# Nanobody variants against a HEPN domain-containing protein

The target is a HEPN domain-containing protein from Enterobacteriaceae.

Target sequence: MPIDSIEFVTIAQDNLDRDSGEIGCRTAVSRAYYGMYHSCLELTGPVPRQHPLNGIFKGGTHSRLAQYMTECAELISPVNNMEIRKLGVKLKMYHKYRCDADYELNKTVTRKSAEIIISETKNLIKLVSTVKSSAA

Starting nanobody, numbered sequentially rather than by an antibody scheme: EVQLVESGGGLVQAGGSLRLSCAASGFTVSSDVMGWYRQAPGKQRVVVASILPNGRTIYPDSVKGRFTISRDNAKNTVYLQMNSLKPEDTAVYYCAKYNYRFGEITFHWGQGTQVTVSS

Co-folded model of the target and the binder:
Amino acid sequence: MPIDSIEFVTIAQDNLDRDSGEIGCRTAVSRAYYGMYHSCLELTGPVPRQHPLNGIFKGGTHSRLAQYMTECAELISPVNNMEIRKLGVKLKMYHKYRCDADYELNKTVTRKSAEIIISETKNLIKLVSTVKSSAA
Amino acid sequence: EVQLVESGGGLVQAGGSLRLSCAASGFTVSSDVMGWYRQAPGKQRVVVASILPNGRTIYPDSVKGRFTISRDNAKNTVYLQMNSLKPEDTAVYYCAKYNYRFGEITFHWGQGTQVTVSS
């Protein structure tokens, strides 16, 4: 495995520590989001090409993962479906933060936003590791 | 052993109705996500109706309002009521039981039943 999802979080934190200016915060948000995204994929497995319950996912790759988690949680994990649904809602929200950081030059991206995404991504990575160990 | 046996297919004129049945054994239909898929010649198998353990039903837009999935738990049977049928609904229809394994979704399939809608 060339890298693990934790490495996105590590570089996000490093950027935030070394450059507290706007571009440092934006870089941290962007990298932390991808740490979360890949951790969610590890939890769900590959997103099916077709929506398994209604046939059609809408939008691009990020939107499809969020839809899969929020709309198909019962298929991903019947026992943990509420938690998976909540994570899908968060992923959609933090995807917006990443889009703002990457594309919206006129919006302010705060250190607090970067810290929140980093913290939640770390918690998700630990949860995924715990779930995988229990399933094995 | 999980078994799914579809029945009720046939030839019907456009605008007509047909009801498919899926008799299940080896599991309880109300405990699992169940669905109906169809496959037209040369095309991929696609979902046309799903029913969750809590009874919630879900449909793609192409059949919403025309198709209804239901189940009879006493008979361990899932149904697909198809109304206002169109020639483009012509396909082999399959009953499906969704299986979850960590990191993937797999299916148990029935043998399929042919539905042909003529003009």

All structures and binding effects described here are computed predictions, not measurements.

## Serine in place of Asn54, asparagine in place of Ile58, leucine in place of Tyr98

This variant shows a predicted gain in affinity over the starting nanobody. In the binder's CDR2, Asn54 has no stable partner, whereas Ser54 makes two hydrogen bonds to target Glu74, one through backbone. Asn58 keeps isoleucine's contact with target Leu53 but not with target Asn54. In CDR3, Leu98 holds only target Leu75, giving up tyrosine's contacts with target Pro52 and Leu53.

Elsewhere, binder Tyr100 gains a hydrogen bond to the backbone of target Thr44, and binder Phe102 leaves target Val131 and Lys132. A small hydroxyl suits a glutamate and may outweigh the lost packing, though no swap is tested alone. All three carry forward.

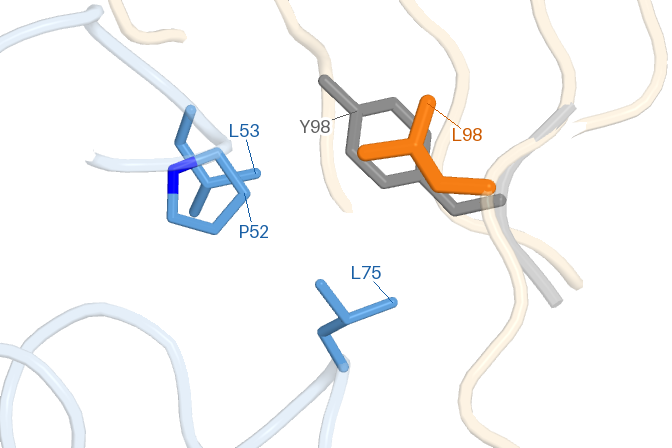
Leucine in place of Tyr98 beside target Pro52, Leu53 and Leu75, with the old side chain gray, the new one orange and target residues blue. Throughout, dashed lines are the polar contacts of just the one model drawn; some don't hold up in repeat predictions, and the text doesn't count them.

## Lysine in place of Pro53, histidine in place of Ser54, tyrosine in place of Asn58

These swaps leave the modelled hold far looser than that of the best design so far. Lys53 packs against target Glu74 and adds a backbone hydrogen bond, but His54 keeps only one of serine's two bonds. Tyr58 reaches target Glu71, whose backbone loses its bond to binder Arg56. Removing the rigid proline may unsettle CDR2, since the contacts alone hardly explain so large a loss.

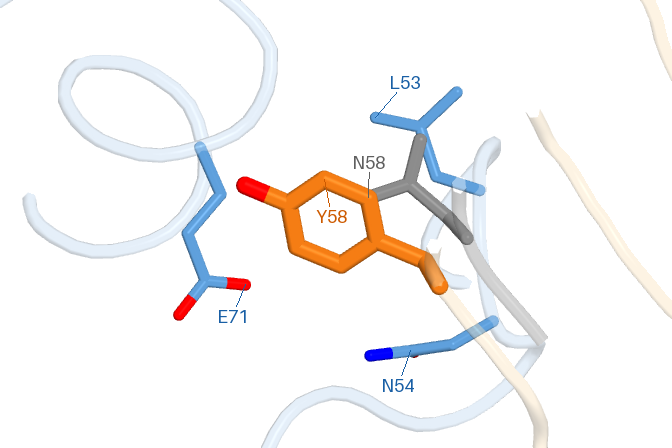
Tyrosine in place of Asn58, with target Leu53, Asn54 and Glu71.

## Asparagine in place of Pro53, histidine in place of Leu98, valine in place of Tyr100

This variant is predicted to bind more weakly than the best design so far. Asn53, like proline, only grazes the target. His98 trades target Leu75 for a hydrogen bond to the Pro52 backbone, and Val100 moves from target Thr44, Leu75 and Ile76 to Pro48 and Pro52. Binder Tyr37 and Ser50 lose their bonds to the target backbone. A new salt bridge from binder Arg56 to target Glu74 apparently cannot compensate.

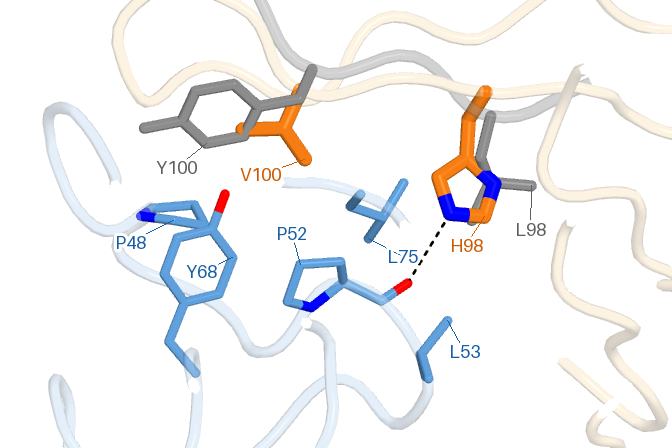
Valine in place of Tyr100 and histidine in place of Leu98 near target Pro48, Pro52 and Leu75, with the old binder overlaid on the new pose.

## Threonine in place of Ser50, phenylalanine in place of Tyr100, valine in place of Gly103

Here we'd expect binding on par with the best design so far. Threonine retains a hydroxyl and serine's bond to the backbone of target Leu53. Phe100 lacks one and loses the bond to target Thr44, though it packs there and on Ile76. Val103 settles against target Gly45. The exchanges seem to balance, and none is kept.

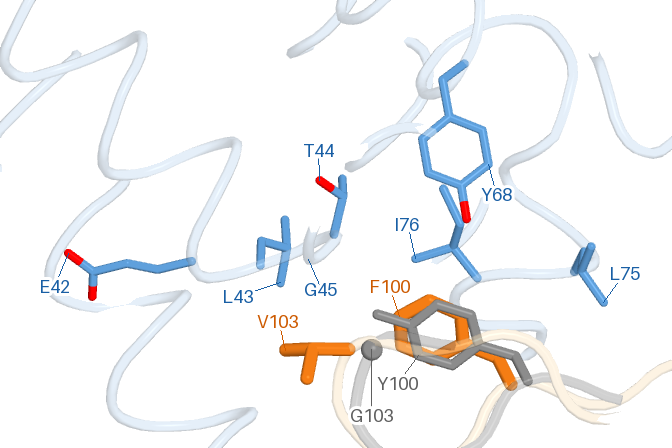
Phenylalanine in place of Tyr100 and valine in place of Gly103, near target Thr44, Gly45 and Ile76.

## Aspartate in place of Pro53, lysine in place of Asn58, tyrosine in place of Phe102

This variant is expected to bind far less avidly than the best design so far. No reliable bound arrangement emerges, so its contacts are unknown. Binder Pro53 lies beside target Glu74, where an aspartate could be repelled, and lysine may be a poor neighbor for target Leu53. Binder Phe102 has no lasting contact to lose.

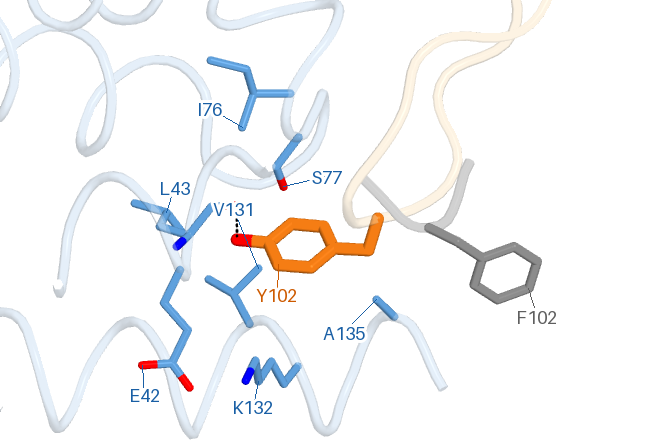
Tyrosine in place of Phe102, with target Leu43, Val131 and Lys132.

## Leucine in place of Val33, asparagine in place of Pro53, phenylalanine in place of Tyr100

The predicted result is a large affinity loss, and the binder cannot be placed with confidence. Phe100 appears earlier in a neutral variant, so suspicion falls more on the other swaps. Leucine may crowd target Leu75, where Val33 of CDR1 rests, and losing proline may loosen CDR2.

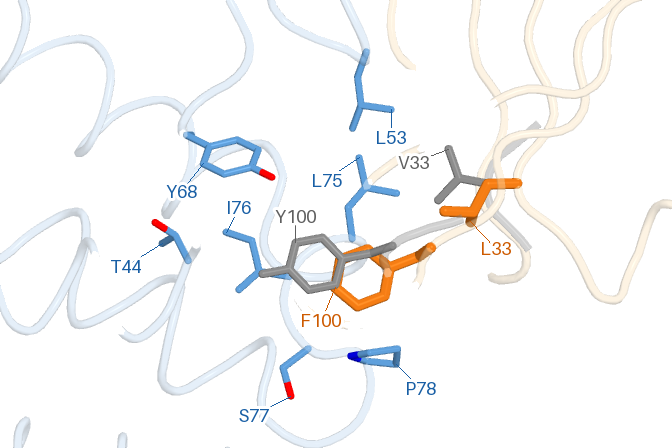
Phenylalanine in place of Tyr100 and leucine in place of Val33, near target Thr44, Leu75 and Ile76.

## Threonine in place of Ser31, tryptophan in place of Pro53, phenylalanine in place of Asn58

Against the best design so far, this variant shows a computed loss in affinity. Binder position 31 stays unengaged. Trp53 spreads over target Glu74, Pro78 and Asn81, Phe58 adds target Glu71 to its Leu53 contact, and binder Arg56 gains contacts including a salt bridge to target Glu74. These additions do not explain the loss, which may again reflect the missing proline.

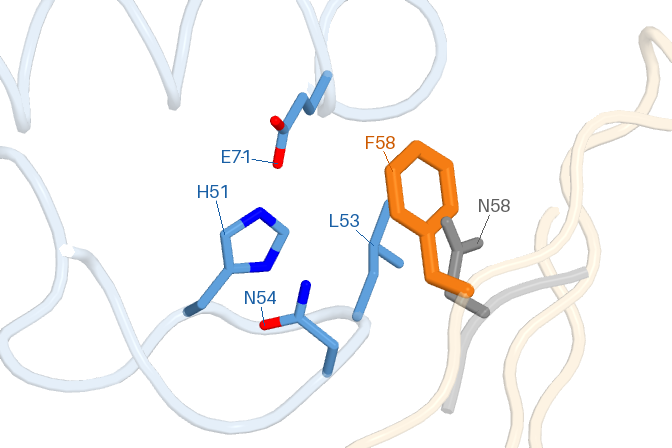
Phenylalanine in place of Asn58, with target His51, Leu53, Asn54 and Glu71.

## Histidine in place of Ser50, histidine in place of Leu52, lysine in place of Ser54

These swaps leave the predicted grip much looser, with no dependable pose. In the best design so far, these three binder residues pack and hydrogen-bond along target Leu53 and Glu74. Bulky polar replacements probably cannot reproduce that close fit.

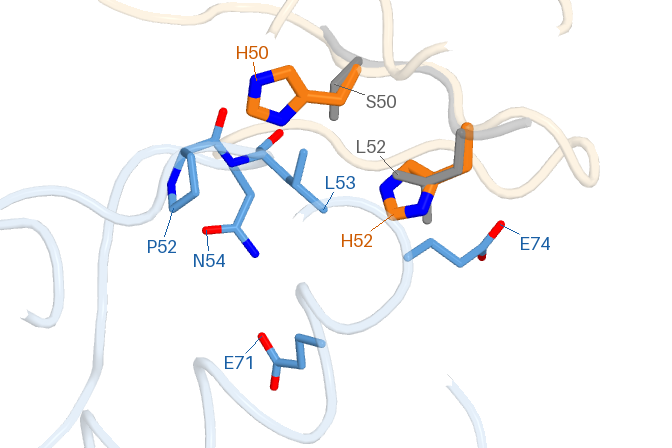
Histidines in place of Leu52 and Ser50, overlaid on the earlier pose beside target Leu53 and Glu74.

## Aspartate in place of Val33, glycine in place of Ser50, isoleucine in place of Leu52

Predicted binding is far weaker than for the best design so far. The complex is too uncertain to read. Aspartate would put a charge against hydrophobic target Leu75, glycine removes the hydroxyl suited to the target's Leu53 backbone, and isoleucine reshapes a packing side chain.

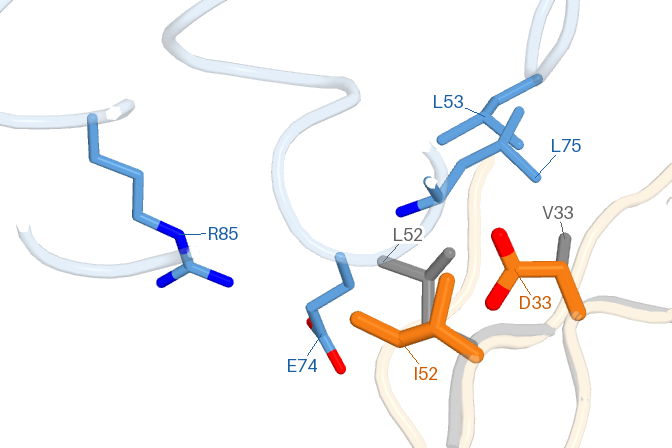
Isoleucine in place of Leu52 and aspartate in place of Val33, overlaid on the earlier pose near target Leu53, Glu74 and Leu75.

## Serine in place of Leu52, histidine in place of Pro53, asparagine in place of Ser54

We'd expect this variant to bind much more weakly, and it finds no convincing position on the target. The swaps rewrite the binder stretch facing target Glu74, plausibly sacrificing leucine's packing, proline's rigidity and serine's hydrogen bonds together.

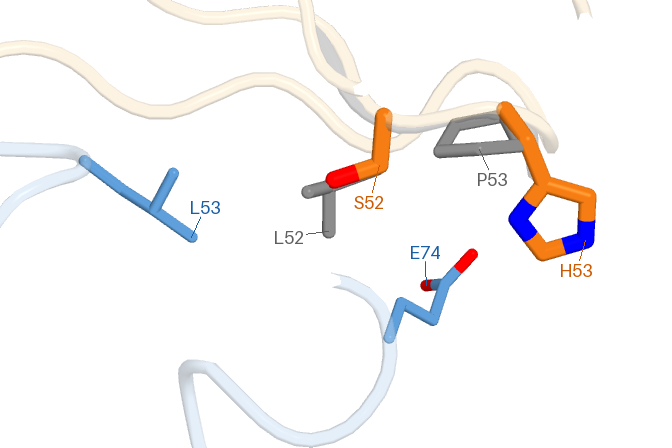
Histidine in place of Pro53 and serine in place of Leu52, overlaid on the earlier pose by target Leu53 and Glu74.

## Aspartate in place of Ser50, proline in place of Asn58, phenylalanine in place of Tyr59

This variant is predicted to bind far less avidly, and its placement is unresolved. Charged aspartate cannot donate a hydrogen bond as Ser50 can, and proline may distort the binder strand beside target Leu53. Binder Tyr59 only brushes the target, making it a less obvious cause.

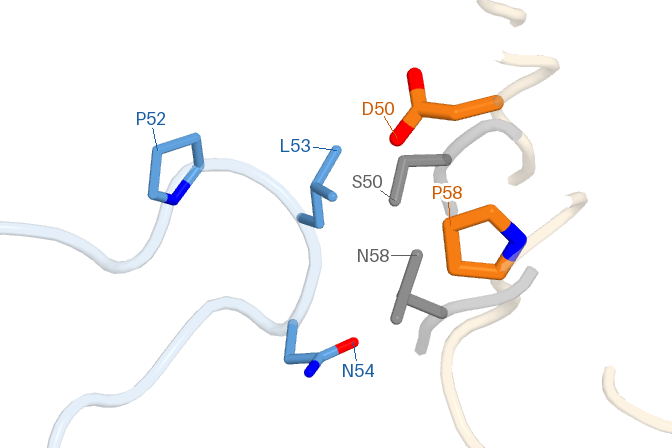
Proline in place of Asn58 and aspartate in place of Ser50, with target Pro52, Leu53 and Asn54.

## Valine in place of Leu98, histidine in place of Gly103, methionine in place of Ile105

The prediction is parity with the best design so far. Binder positions 33, 98 and 105 all lose their packing against target Leu75, and binder Tyr37 and Ser54 each lose a hydrogen bond. In return, His103 lies against target Gly45 and Pro46, binder Arg56 pairs with target Glu74, and binder Asn58 bonds to target Asn54. The gains seem only to offset the losses, and the swaps are dropped.

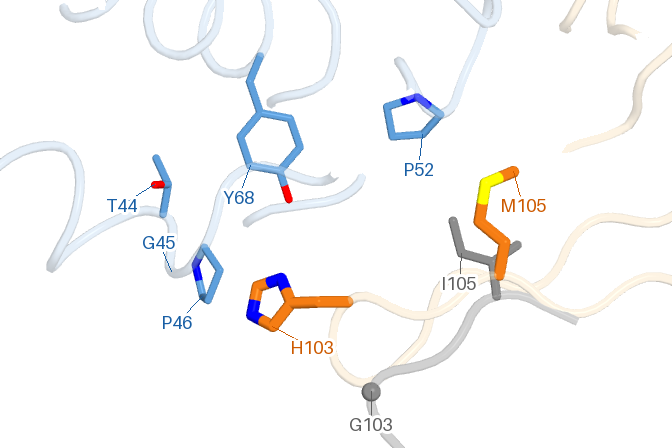
Histidine in place of Gly103 and methionine in place of Ile105 near target Gly45, Pro46 and Pro52, with the old binder overlaid on the new pose.

## Tyrosine in place of Pro53, histidine in place of Asn58, asparagine in place of Gly103

This variant shows a large computed loss in affinity and yields no trustworthy complex. Binder Pro53 and Gly103 touch the target only lightly, while Asn58 rests on target Leu53. Proline and glycine both influence loop shape, so the cost may be conformational.

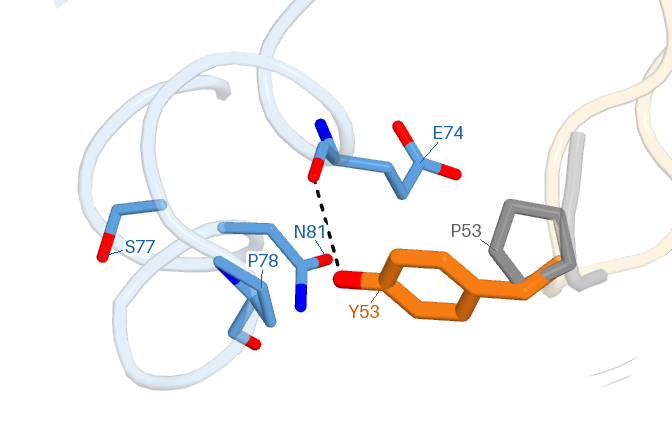
Tyrosine in place of Pro53, with target Glu74, Pro78 and Asn81.

## Valine in place of Ser50, methionine in place of Leu52, histidine in place of Ser54

These swaps leave the modelled hold far looser, without a settled binding geometry. Valine resembles the tolerated threonine but lacks its hydroxyl, suggesting that the bond to target Leu53 matters. The two swaps facing target Glu74 could equally be responsible.

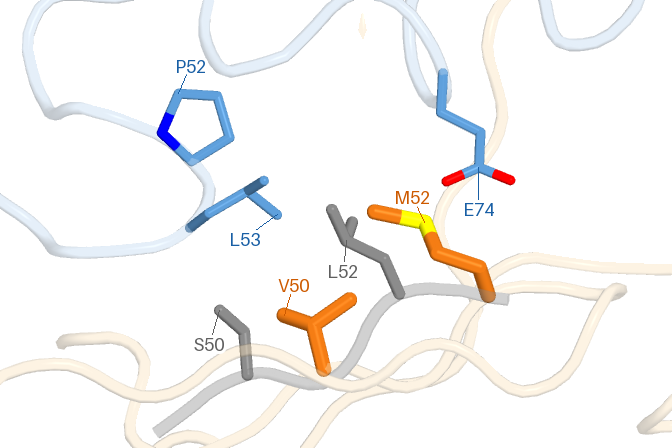
Methionine in place of Leu52 and valine in place of Ser50, with target Pro52, Leu53 and Glu74.

## Lysine in place of Ser54, tyrosine in place of Asn58, methionine in place of Asn99

This variant is expected to show weaker binding than the best design so far. Lys54 keeps the backbone bond to target Glu74 and reaches target Asn81, but loses serine's second bond and forms no salt bridge. Tyr58 bonds to the backbone of target Glu71 as binder Arg56 lets go of it. Met99, like asparagine, only skims target Leu75. A flexible lysine may anchor CDR2 less well than serine.

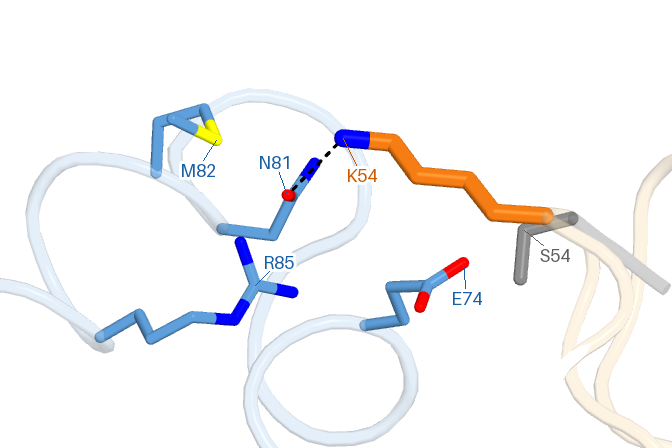
Lysine in place of Ser54, with target Glu74, Asn81 and Arg85.

## Methionine in place of Asn58, tyrosine in place of Leu98, valine in place of Tyr100

We'd expect binding level with the best design so far. Met58 adds packing on target Glu71, Tyr98 recovers target Pro52 and Leu53, and binder Phe102 meets target Leu43 and Lys132. However, Val100 retains only target Leu75, and binder Ser54 loses both bonds to target Glu74. The trade appears even and is not carried forward.

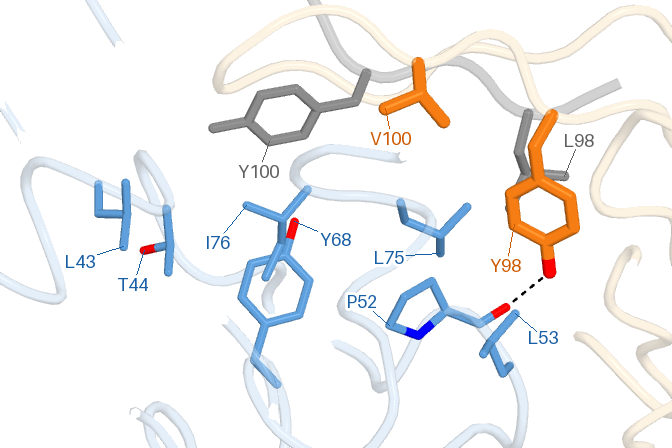
Valine in place of Tyr100 and tyrosine in place of Leu98, near target Thr44, Pro52 and Leu75.

## Asparagine in place of Asp32, phenylalanine in place of Asn58, arginine in place of Phe102

This variant is predicted to bind more avidly than the best design so far. Phe58 spans target Leu53 and Glu71, where asparagine reaches only Leu53, although binder Arg56 loses its bond to the Glu71 backbone. Binder positions 32 and 102 make no persistent contact before or after.

A ring covering leucine and the nonpolar stem of glutamate is a plausible source of the gain. Yet Phe58 also occurs in a losing variant that lacks Pro53, and the other two swaps make the binder more positive, so the credit cannot be assigned. All three carry forward.

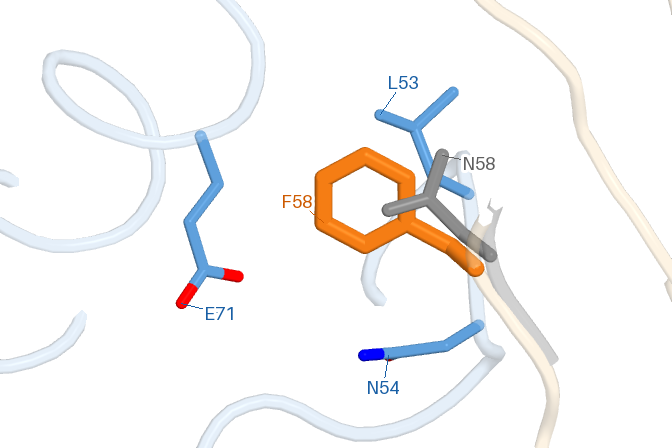
Phenylalanine in place of Asn58, with target Leu53, Asn54 and Glu71.

## Isoleucine in place of Val33, phenylalanine in place of Tyr100, tryptophan in place of Gly103

Predicted affinity falls far below that of the best design so far. Ile33 still meets target Leu75, and Trp103 covers target Thr44, Gly45 and Pro46, but Phe100 loses both bond and packing at Thr44. Binder Tyr37, Pro53 and Leu98 also lose their contacts with target Pro52, Glu74 and Leu75, respectively. The added bulk may shift the binder out of its fit.

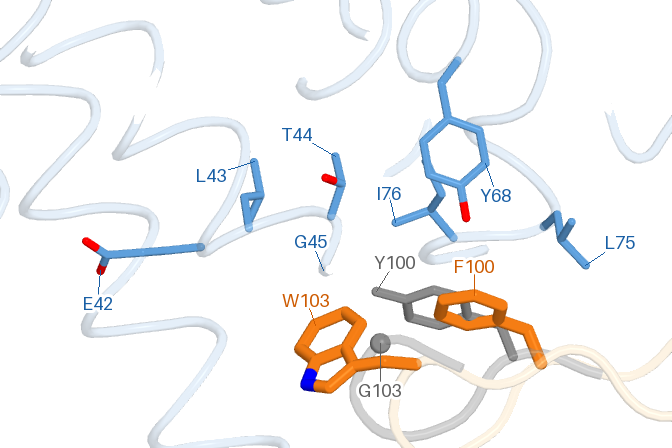
Phenylalanine in place of Tyr100 and tryptophan in place of Gly103, near target Thr44, Gly45 and Leu75.

## The resulting design and what the target wants

The best design overall carries Asn32, Ser54, Phe58, Leu98 and Arg102. It is predicted to bind far better than the starting nanobody, with moderate confidence in the modelled interface.

Final sequence: EVQLVESGGGLVQAGGSLRLSCAASGFTVSSNVMGWYRQAPGKQRVVVASILPSGRTFYPDSVKGRFTISRDNAKNTVYLQMNSLKPEDTAVYYCAKLNYRRGEITFHWGQGTQVTVSS

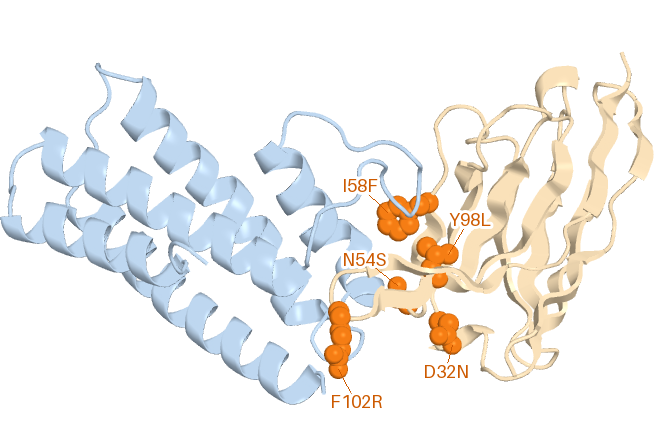
The final complex, with the target pale blue, the binder pale orange and side chains that differ from the start as orange spheres.

The predictions favor a binder that grips both the target's Pro52–Asn54 loop and its helical Glu71–Ile76 stretch. On the loop, binder Tyr37 and a small hydroxyl residue at 50 bond to backbone, while framework Val47 and Pro60 add packing. Binder Leu52 and Phe58 bridge loop and helix with nonpolar side chains, and Pro53 and Ser54 meet target Glu74. Hydrophobic binder Val33, Leu98 and Ile105 surround target Leu75, alongside Tyr100, which also bonds to target Thr44.

The predictions disfavor replacing binder Val33, Leu52, Pro53 or Ser54, or removing the hydroxyl at 50. Every such variant loses, although always with other swaps present. CDR3 appears more tolerant, but extra contacts from bulky residues are no assurance of better predicted binding, especially when existing hydrogen bonds are lost.